# An antibody Fv against aspartate 1-decarboxylase

Target, bacterial aspartate 1-decarboxylase: MLRQFLMAKIHGGTVTRCDLNYEGSCGLGEELLQASGIRPLEKVLVLNVSTGNRLETYAIRSATRGEIALNGAAARYASPGDKVIIIAFAILSDSEIATHRARILILNDRNQIKSAKLQRVSAR

Starting heavy chain (HC) and light chain (LC), each numbered sequentially: VH: EVQLQESGPSLVKPSQTLSLTCSVTGVSVNFNLWNWIRKFPGNKFEYMGYILPKGKTSYNPSLKSRISFTRDTSKNQFYLKLNSVTTEDTATYYCAINNLDIWGAGTTVTVSS VL: DVVMTQSPVSLPVSLGDQASISCRSSQSLEDPLGDYQLHWFLQKPGQSPKLLIYKLSDRLSGVPDRFSGSGSGTDFTFKISRVEAEDLGVYFCFQDYTDHDTFGGGTKLEIK

Every structure and binding effect described here is a model's prediction, presumably a reasonable guess, and none has been measured.

## Target Arg110 and the CDR1 loops

The first round makes the edit LC D101E, and computed binding goes down sharply. LC Asp101, in CDR-L3, forms a salt bridge with target Arg110, but with glutamate the model cannot place the antibody with confidence. The charge is unchanged and the side chain only one methylene longer, which suggests that this pairing depends on exact reach. The starting design stays.

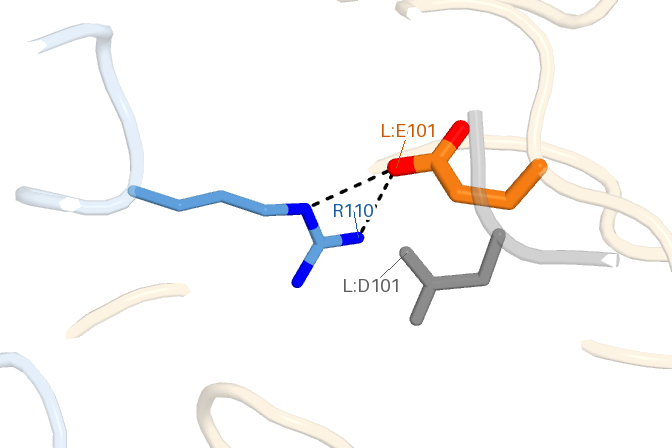
LC D101E beside target Arg110, with the old side chain gray, the new one orange and target residues blue. Here and below, any dashes link polar atoms that lie close in one sampled model; the discussion ignores those that don't recur across predictions.

HC F31S, in CDR-H1, gives a predicted gain and becomes the best design so far. HC Phe31 lies against target Arg17, Cys18 and Pro80, whereas serine touches only Arg17. Lost contacts do not explain a gain, though a small polar side chain may be easier to accommodate here than a ring.

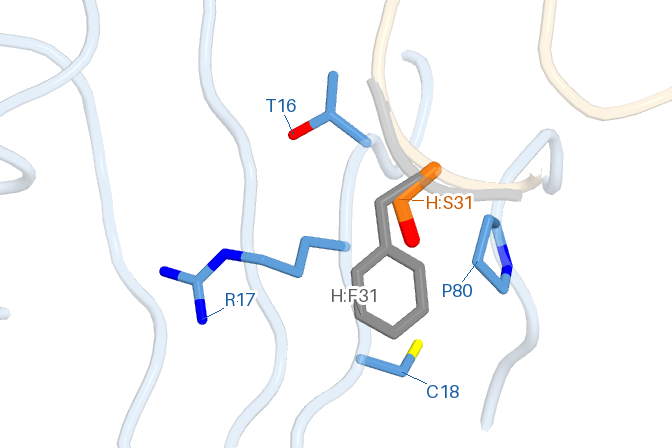
HC F31S with target Thr16, Arg17, Cys18 and Pro80.

Together, LC D31N and LC P32G leave computed binding about level, and neither is kept. Asparagine removes a negative charge that sat near target Glu31, and only grazes Ile113, Ser115 and Ala116. Glycine gives up the proline's packing on target Lys114, Ser115 and Ala116. HC Tyr50 gains a hydrogen bond to target Asp109, while LC Asp96 loses its backbone bond to Gln112. Relieved repulsion and lost packing may cancel.

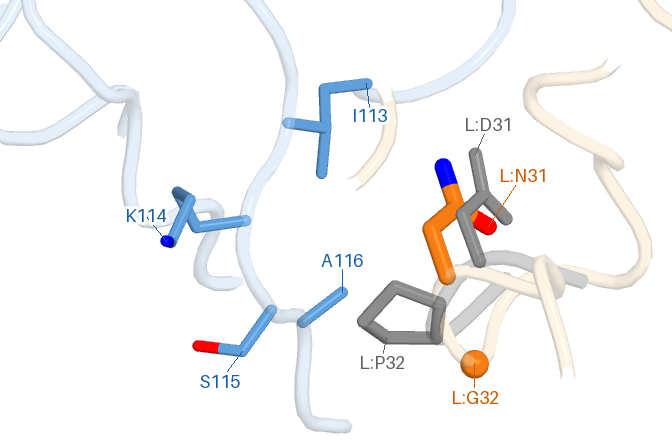
LC D31N and LC P32G with target Ile113, Lys114, Ser115 and Ala116.

With HC L33D and HC N35W, the design comes out behind in the prediction, so both are dropped. HC Leu33 rests against target Arg110, but aspartate holds no steady contact despite its complementary charge. Tryptophan packs on Arg110, which HC Asn35 hardly reached, and HC Asn99 gains a hydrogen bond to it, while HC Ser31 leaves target Arg17. Either edit could be responsible, but an acid near an arginine evidently does not guarantee a salt bridge.

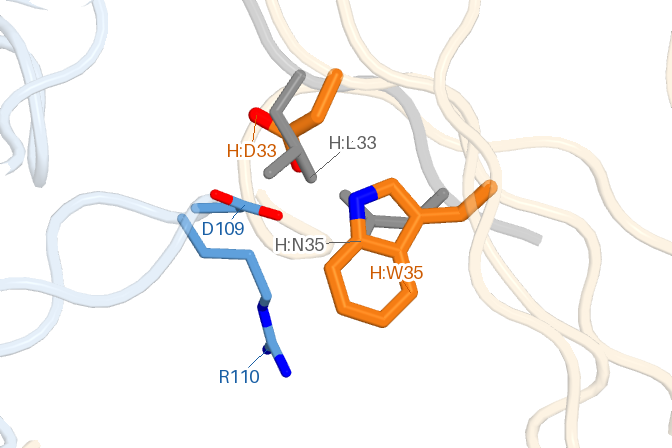
HC L33D and HC N35W with target Asp109 and Arg110.

## The target loops at Gly81 and Arg65

Next comes HC P53H, a large predicted loss that is discarded. HC Pro53, in CDR-H2, sits against target Pro80 and Gly81, and the histidine variant yields no reliable model of the complex. Proline restrains its own backbone and offers a compact nonpolar surface, and either property may matter against this loop.

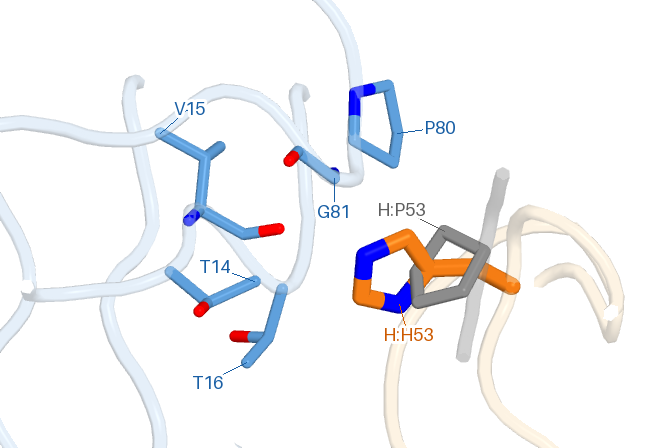
HC P53H with target Thr14, Val15, Thr16, Pro80 and Gly81.

One position earlier, HC L52F makes a poorer predicted binder and is not retained. Leucine contacts target Asp109, whereas the ring lies on Thr14 and Gly81, and HC Pro53 and HC Lys54 both lose their contact with Gly81. HC Asn98 and HC Asp101 pick up contacts with target Thr64, apparently too little to compensate. The ring seems to displace its own neighbours.

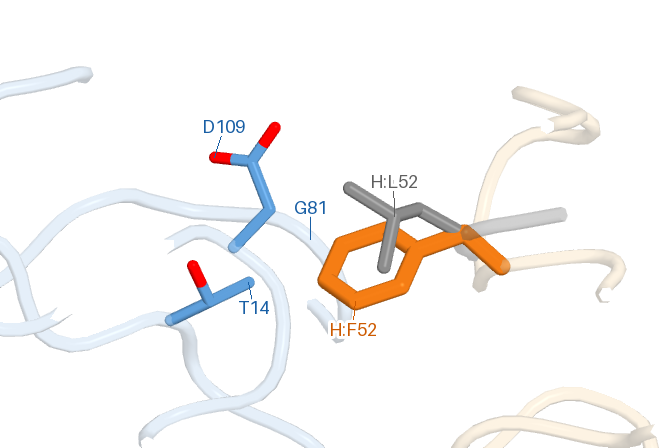
HC L52F with target Thr14, Gly81 and Asp109.

After HC N98H, in CDR-H3, computed binding goes up, making this the best design so far. HC Asn98 only brushes target Thr64, Arg65 and Arg110. Histidine forms a hydrogen bond to the backbone of Arg65 and packs against Gly66. Its larger polar side chain probably bridges a gap that asparagine leaves open.

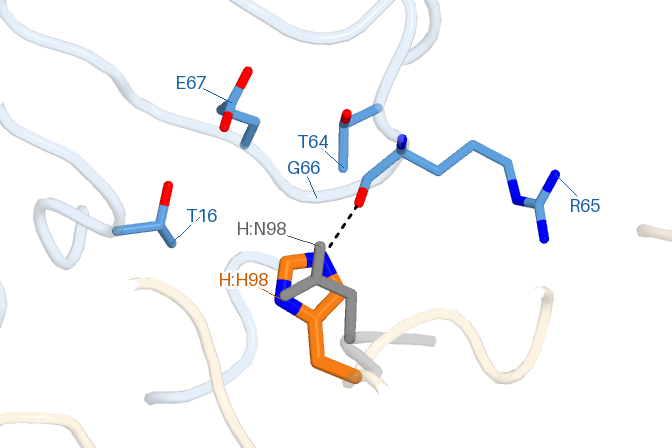
HC N98H with target Thr16, Thr64, Arg65, Gly66 and Glu67.

The following round pairs HC P53W with LC L33V, for a predicted loss, and neither is carried forward. Tryptophan keeps the proline's contacts with target Pro80 and Gly81 and adds Thr14 and Thr16. HC Lys56 now touches target Asp109, but HC Lys54 stops packing on Asp82. The shorter valine retains target Ile113 and loses the leucine's reach to Ala35 and Ala116. The edits cannot be separated, although both designs with an aromatic residue at HC 53 fall behind.

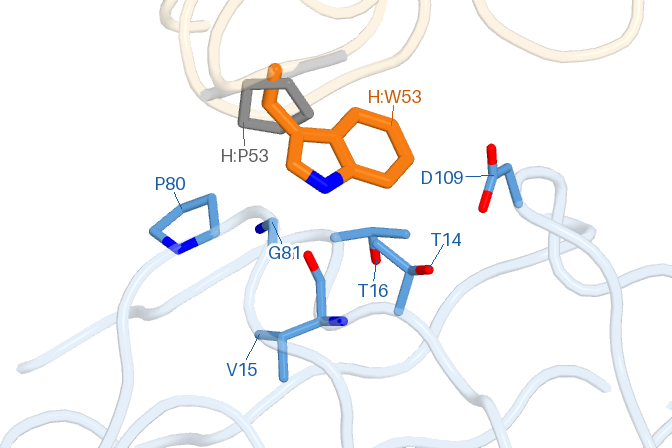
HC P53W with target Thr14, Val15, Thr16, Pro80, Gly81 and Asp109.

## Packing around target Thr16, Ala35 and Arg110

Combining HC L33F and LC P32I produces a better predicted binder, and both enter the best design so far. Phenylalanine packs on target Arg110 as leucine did, with a flat face that could suit the guanidinium group. At LC 32, contact shifts from target Lys114 and Ser115 to Ser115 and Ala116. HC Asn32 gains packing on target Thr16, and LC Tyr97 loses its backbone hydrogen bond to Lys114. This round alone cannot apportion the gain.

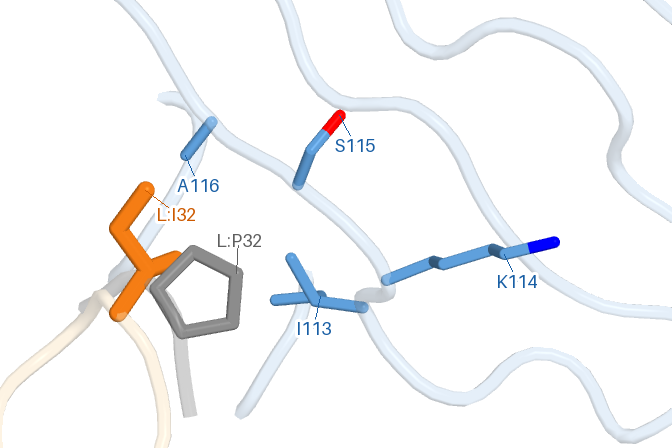
LC P32I with target Ile113, Lys114, Ser115 and Ala116.

HC N32Y and LC D35W come out ahead in the prediction and are both adopted. HC Asn32 packs only on target Thr16. Tyrosine lies against Thr16, Arg17, Thr64 and Glu67, forms hydrogen bonds with Arg17 and Glu67, and sits backbone to backbone with Thr16 through another hydrogen bond. LC Asp35 has no lasting contact, whereas tryptophan covers target Glu31, Gln34 and Ala35 on a helix. Both rings seem to fill unused space, and either or both may account for the gain.

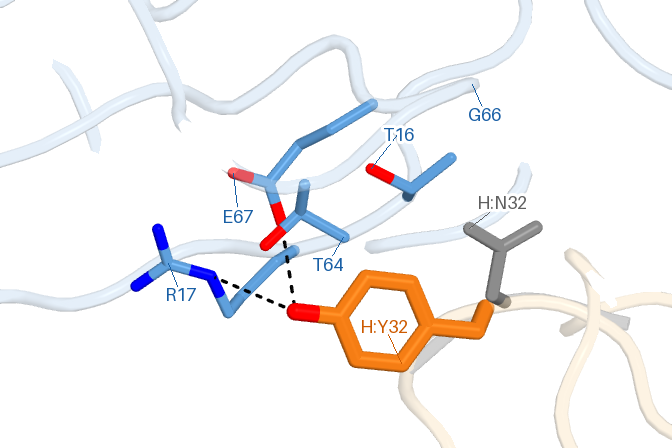
HC N32Y with target Thr16, Arg17, Thr64, Gly66 and Glu67.

For LC L33I, computed binding is essentially unchanged, and leucine stays. Both isomers pack on target Ile113 and Ala116, so this nonpolar patch appears indifferent to where a side chain of this size branches.

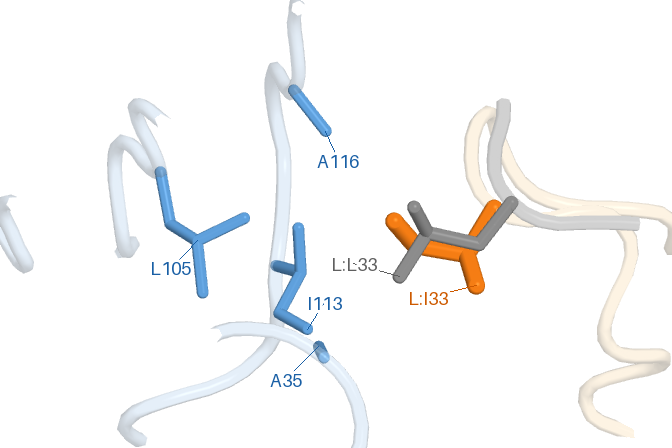
LC L33I with target Ala35, Leu105, Ile113 and Ala116.

HC F33I results in a predicted loss, so phenylalanine remains. Isoleucine still touches target Arg110, HC Tyr47 gains a hydrogen bond to it, and HC His98 reaches target Thr16. However, HC Tyr32 loses its packing on Thr16 and its hydrogen bond to Glu67. This single edit supports a role for the ring at HC 33, perhaps in both covering the arginine and positioning the adjacent tyrosine.

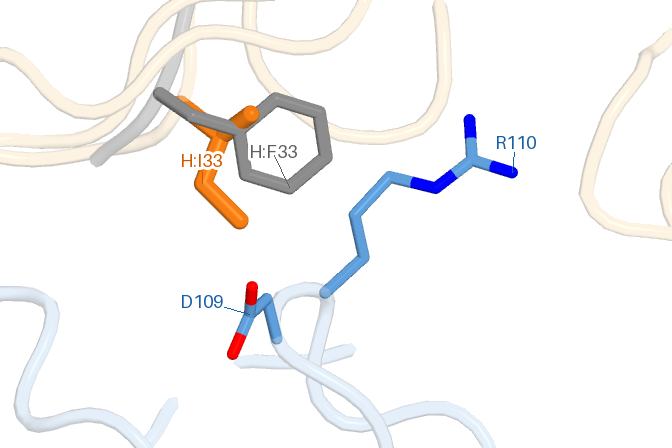
HC F33I with target Asp109 and Arg110.

With HC L52H, the design falls far behind in the prediction, and the edit is dropped. Like phenylalanine at this position, histidine leaves target Asp109 for Thr14 and Gly81. HC Phe33 acquires contacts with target Thr14 and Asp109 and HC Tyr47 bonds to Arg110, while LC Trp35 loses target Glu31. Both rings seem to fit less well than leucine, though the contacts do not show why histidine costs so much.

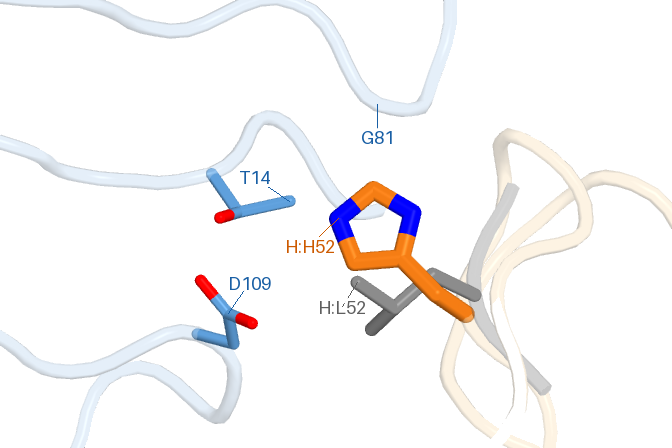
HC L52H with target Thr14, Gly81 and Asp109.

## The target stretch from Arg110 to Ala116, and Asp82

A round of LC I32P, LC D96R and LC T98Y sends computed binding up, and all three join the best design so far. The restored proline spans target Ile113 through Ala116, where isoleucine met only Ser115 and Ala116. LC Asp96 bonds to target Gln112 through both side chain and backbone, while arginine makes backbone hydrogen bonds to Gln112 and Arg110, despite bringing a like charge near the latter. LC Thr98 grazes target Arg110, and its replacement holds no steady contact. LC Tyr97 gains packing on target Lys114. A closer fit along this stretch may outweigh the repulsion, but no single edit can be credited.

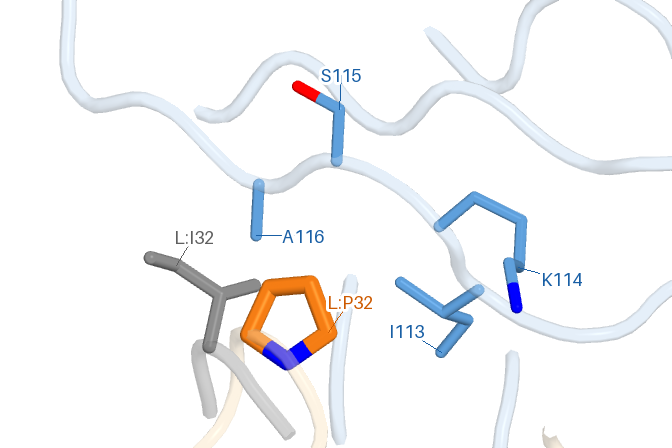
LC I32P with target Ile113, Lys114, Ser115 and Ala116.

LC R96T with LC Y97F is a poorer predicted binder, and both are set aside. Threonine removes the like-charge pairing and keeps the backbone hydrogen bond to target Gln112, but loses the one to Arg110. Phenylalanine keeps the tyrosine's backbone bond to target Lys114 but no longer packs on it. Those two lost contacts plausibly cost more than the charge relief returns.

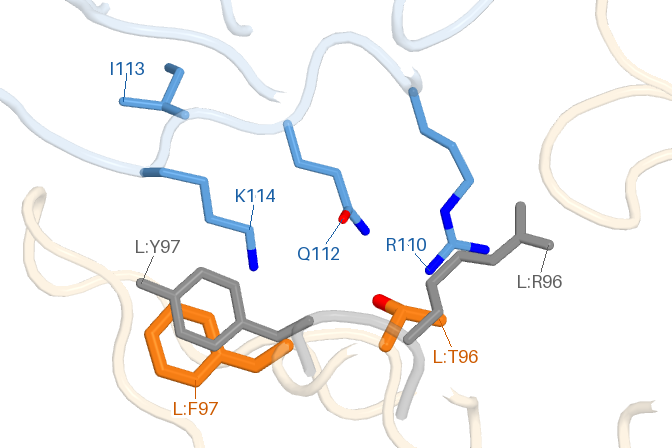
LC R96T and LC Y97F with target Arg110, Gln112, Ile113 and Lys114.

When HC K54R is joined by LC P32Y, computed binding goes down, and neither is kept. Arginine preserves the salt bridge with target Asp82 but lacks the lysine's hydrogen bond to Ser79 and its packing on Gly81 and Asp82. Tyrosine covers target Lys114 through Ala116 but misses Ile113. LC Tyr97 also stops packing on target Lys114, while HC Tyr47 gains a bond to Arg110. Both larger residues make fewer contacts, and either may cause the loss.

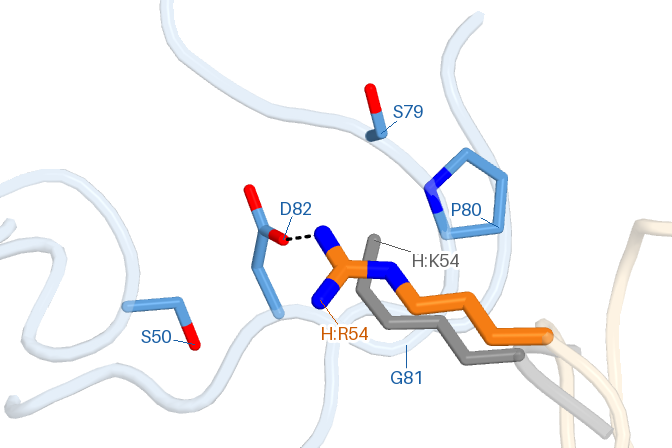
HC K54R with target Ser50, Ser79, Pro80, Gly81 and Asp82.

## The interface as a whole

The best design overall is the one produced by LC I32P, LC D96R and LC T98Y. It is a far better predicted binder than the start, with a confidently modelled interface. Its net edits are HC F31S, N32Y, L33F and N98H, and LC D35W, D96R and T98Y.

Final sequences: VH: EVQLQESGPSLVKPSQTLSLTCSVTGVSVNSYFWNWIRKFPGNKFEYMGYILPKGKTSYNPSLKSRISFTRDTSKNQFYLKLNSVTTEDTATYYCAIHNLDIWGAGTTVTVSS VL: DVVMTQSPVSLPVSLGDQASISCRSSQSLEDPLGWYQLHWFLQKPGQSPKLLIYKLSDRLSGVPDRFSGSGSGTDFTFKISRVEAEDLGVYFCFQRYYDHDTFGGGTKLEIK

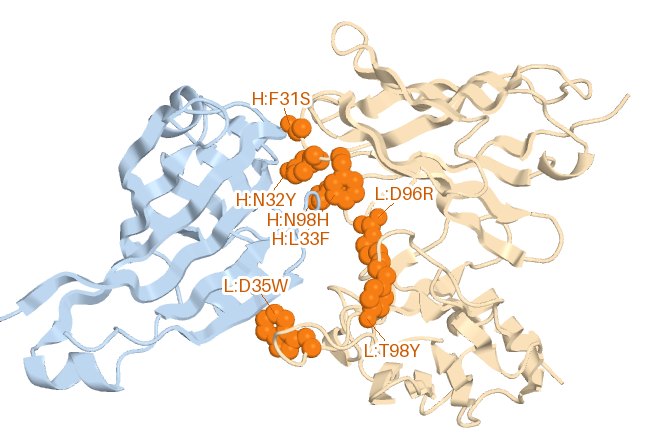
The whole final complex, target pale blue and binder pale orange, with side chains that differ from the start as orange spheres.

Around target Arg110, the predictions favor a short acid at LC 101 and an aromatic face at HC 33, alongside HC Tyr50. Near target Thr16 and Arg17 they favor a small residue at HC 31, and the tyrosine at HC 32, introduced in a pair, supplies both packing and hydrogen bonds. Target Arg65 takes backbone-directed hydrogen bonds from HC His98 and HC Asn99, and a salt bridge from HC Asp101. The surface from target Ser79 to Asp82, with nearby Asp109, appears best served by the original HC Leu52, Pro53 and Lys54.

On the light chain, the favored design sets LC Pro32 and a leucine or isoleucine at LC 33 against target Ile113 through Ala116, with backbone hydrogen bonds from LC Arg96 and LC Tyr97 to target Arg110, Gln112 and Lys114. LC Trp35 covers the target helix, whose Glu31 also bonds to LC Tyr54 and LC Lys55. The evidence for proline, arginine and tryptophan here comes only from combined edits.

The predictions argue against lengthening LC Asp101, placing aromatic rings at HC 52 or HC 53, and trading the ring at HC 33 for isoleucine. They favor added bulk mainly where the old side chain was making little contact, and give no reason to assume that keeping a charge preserves the fit.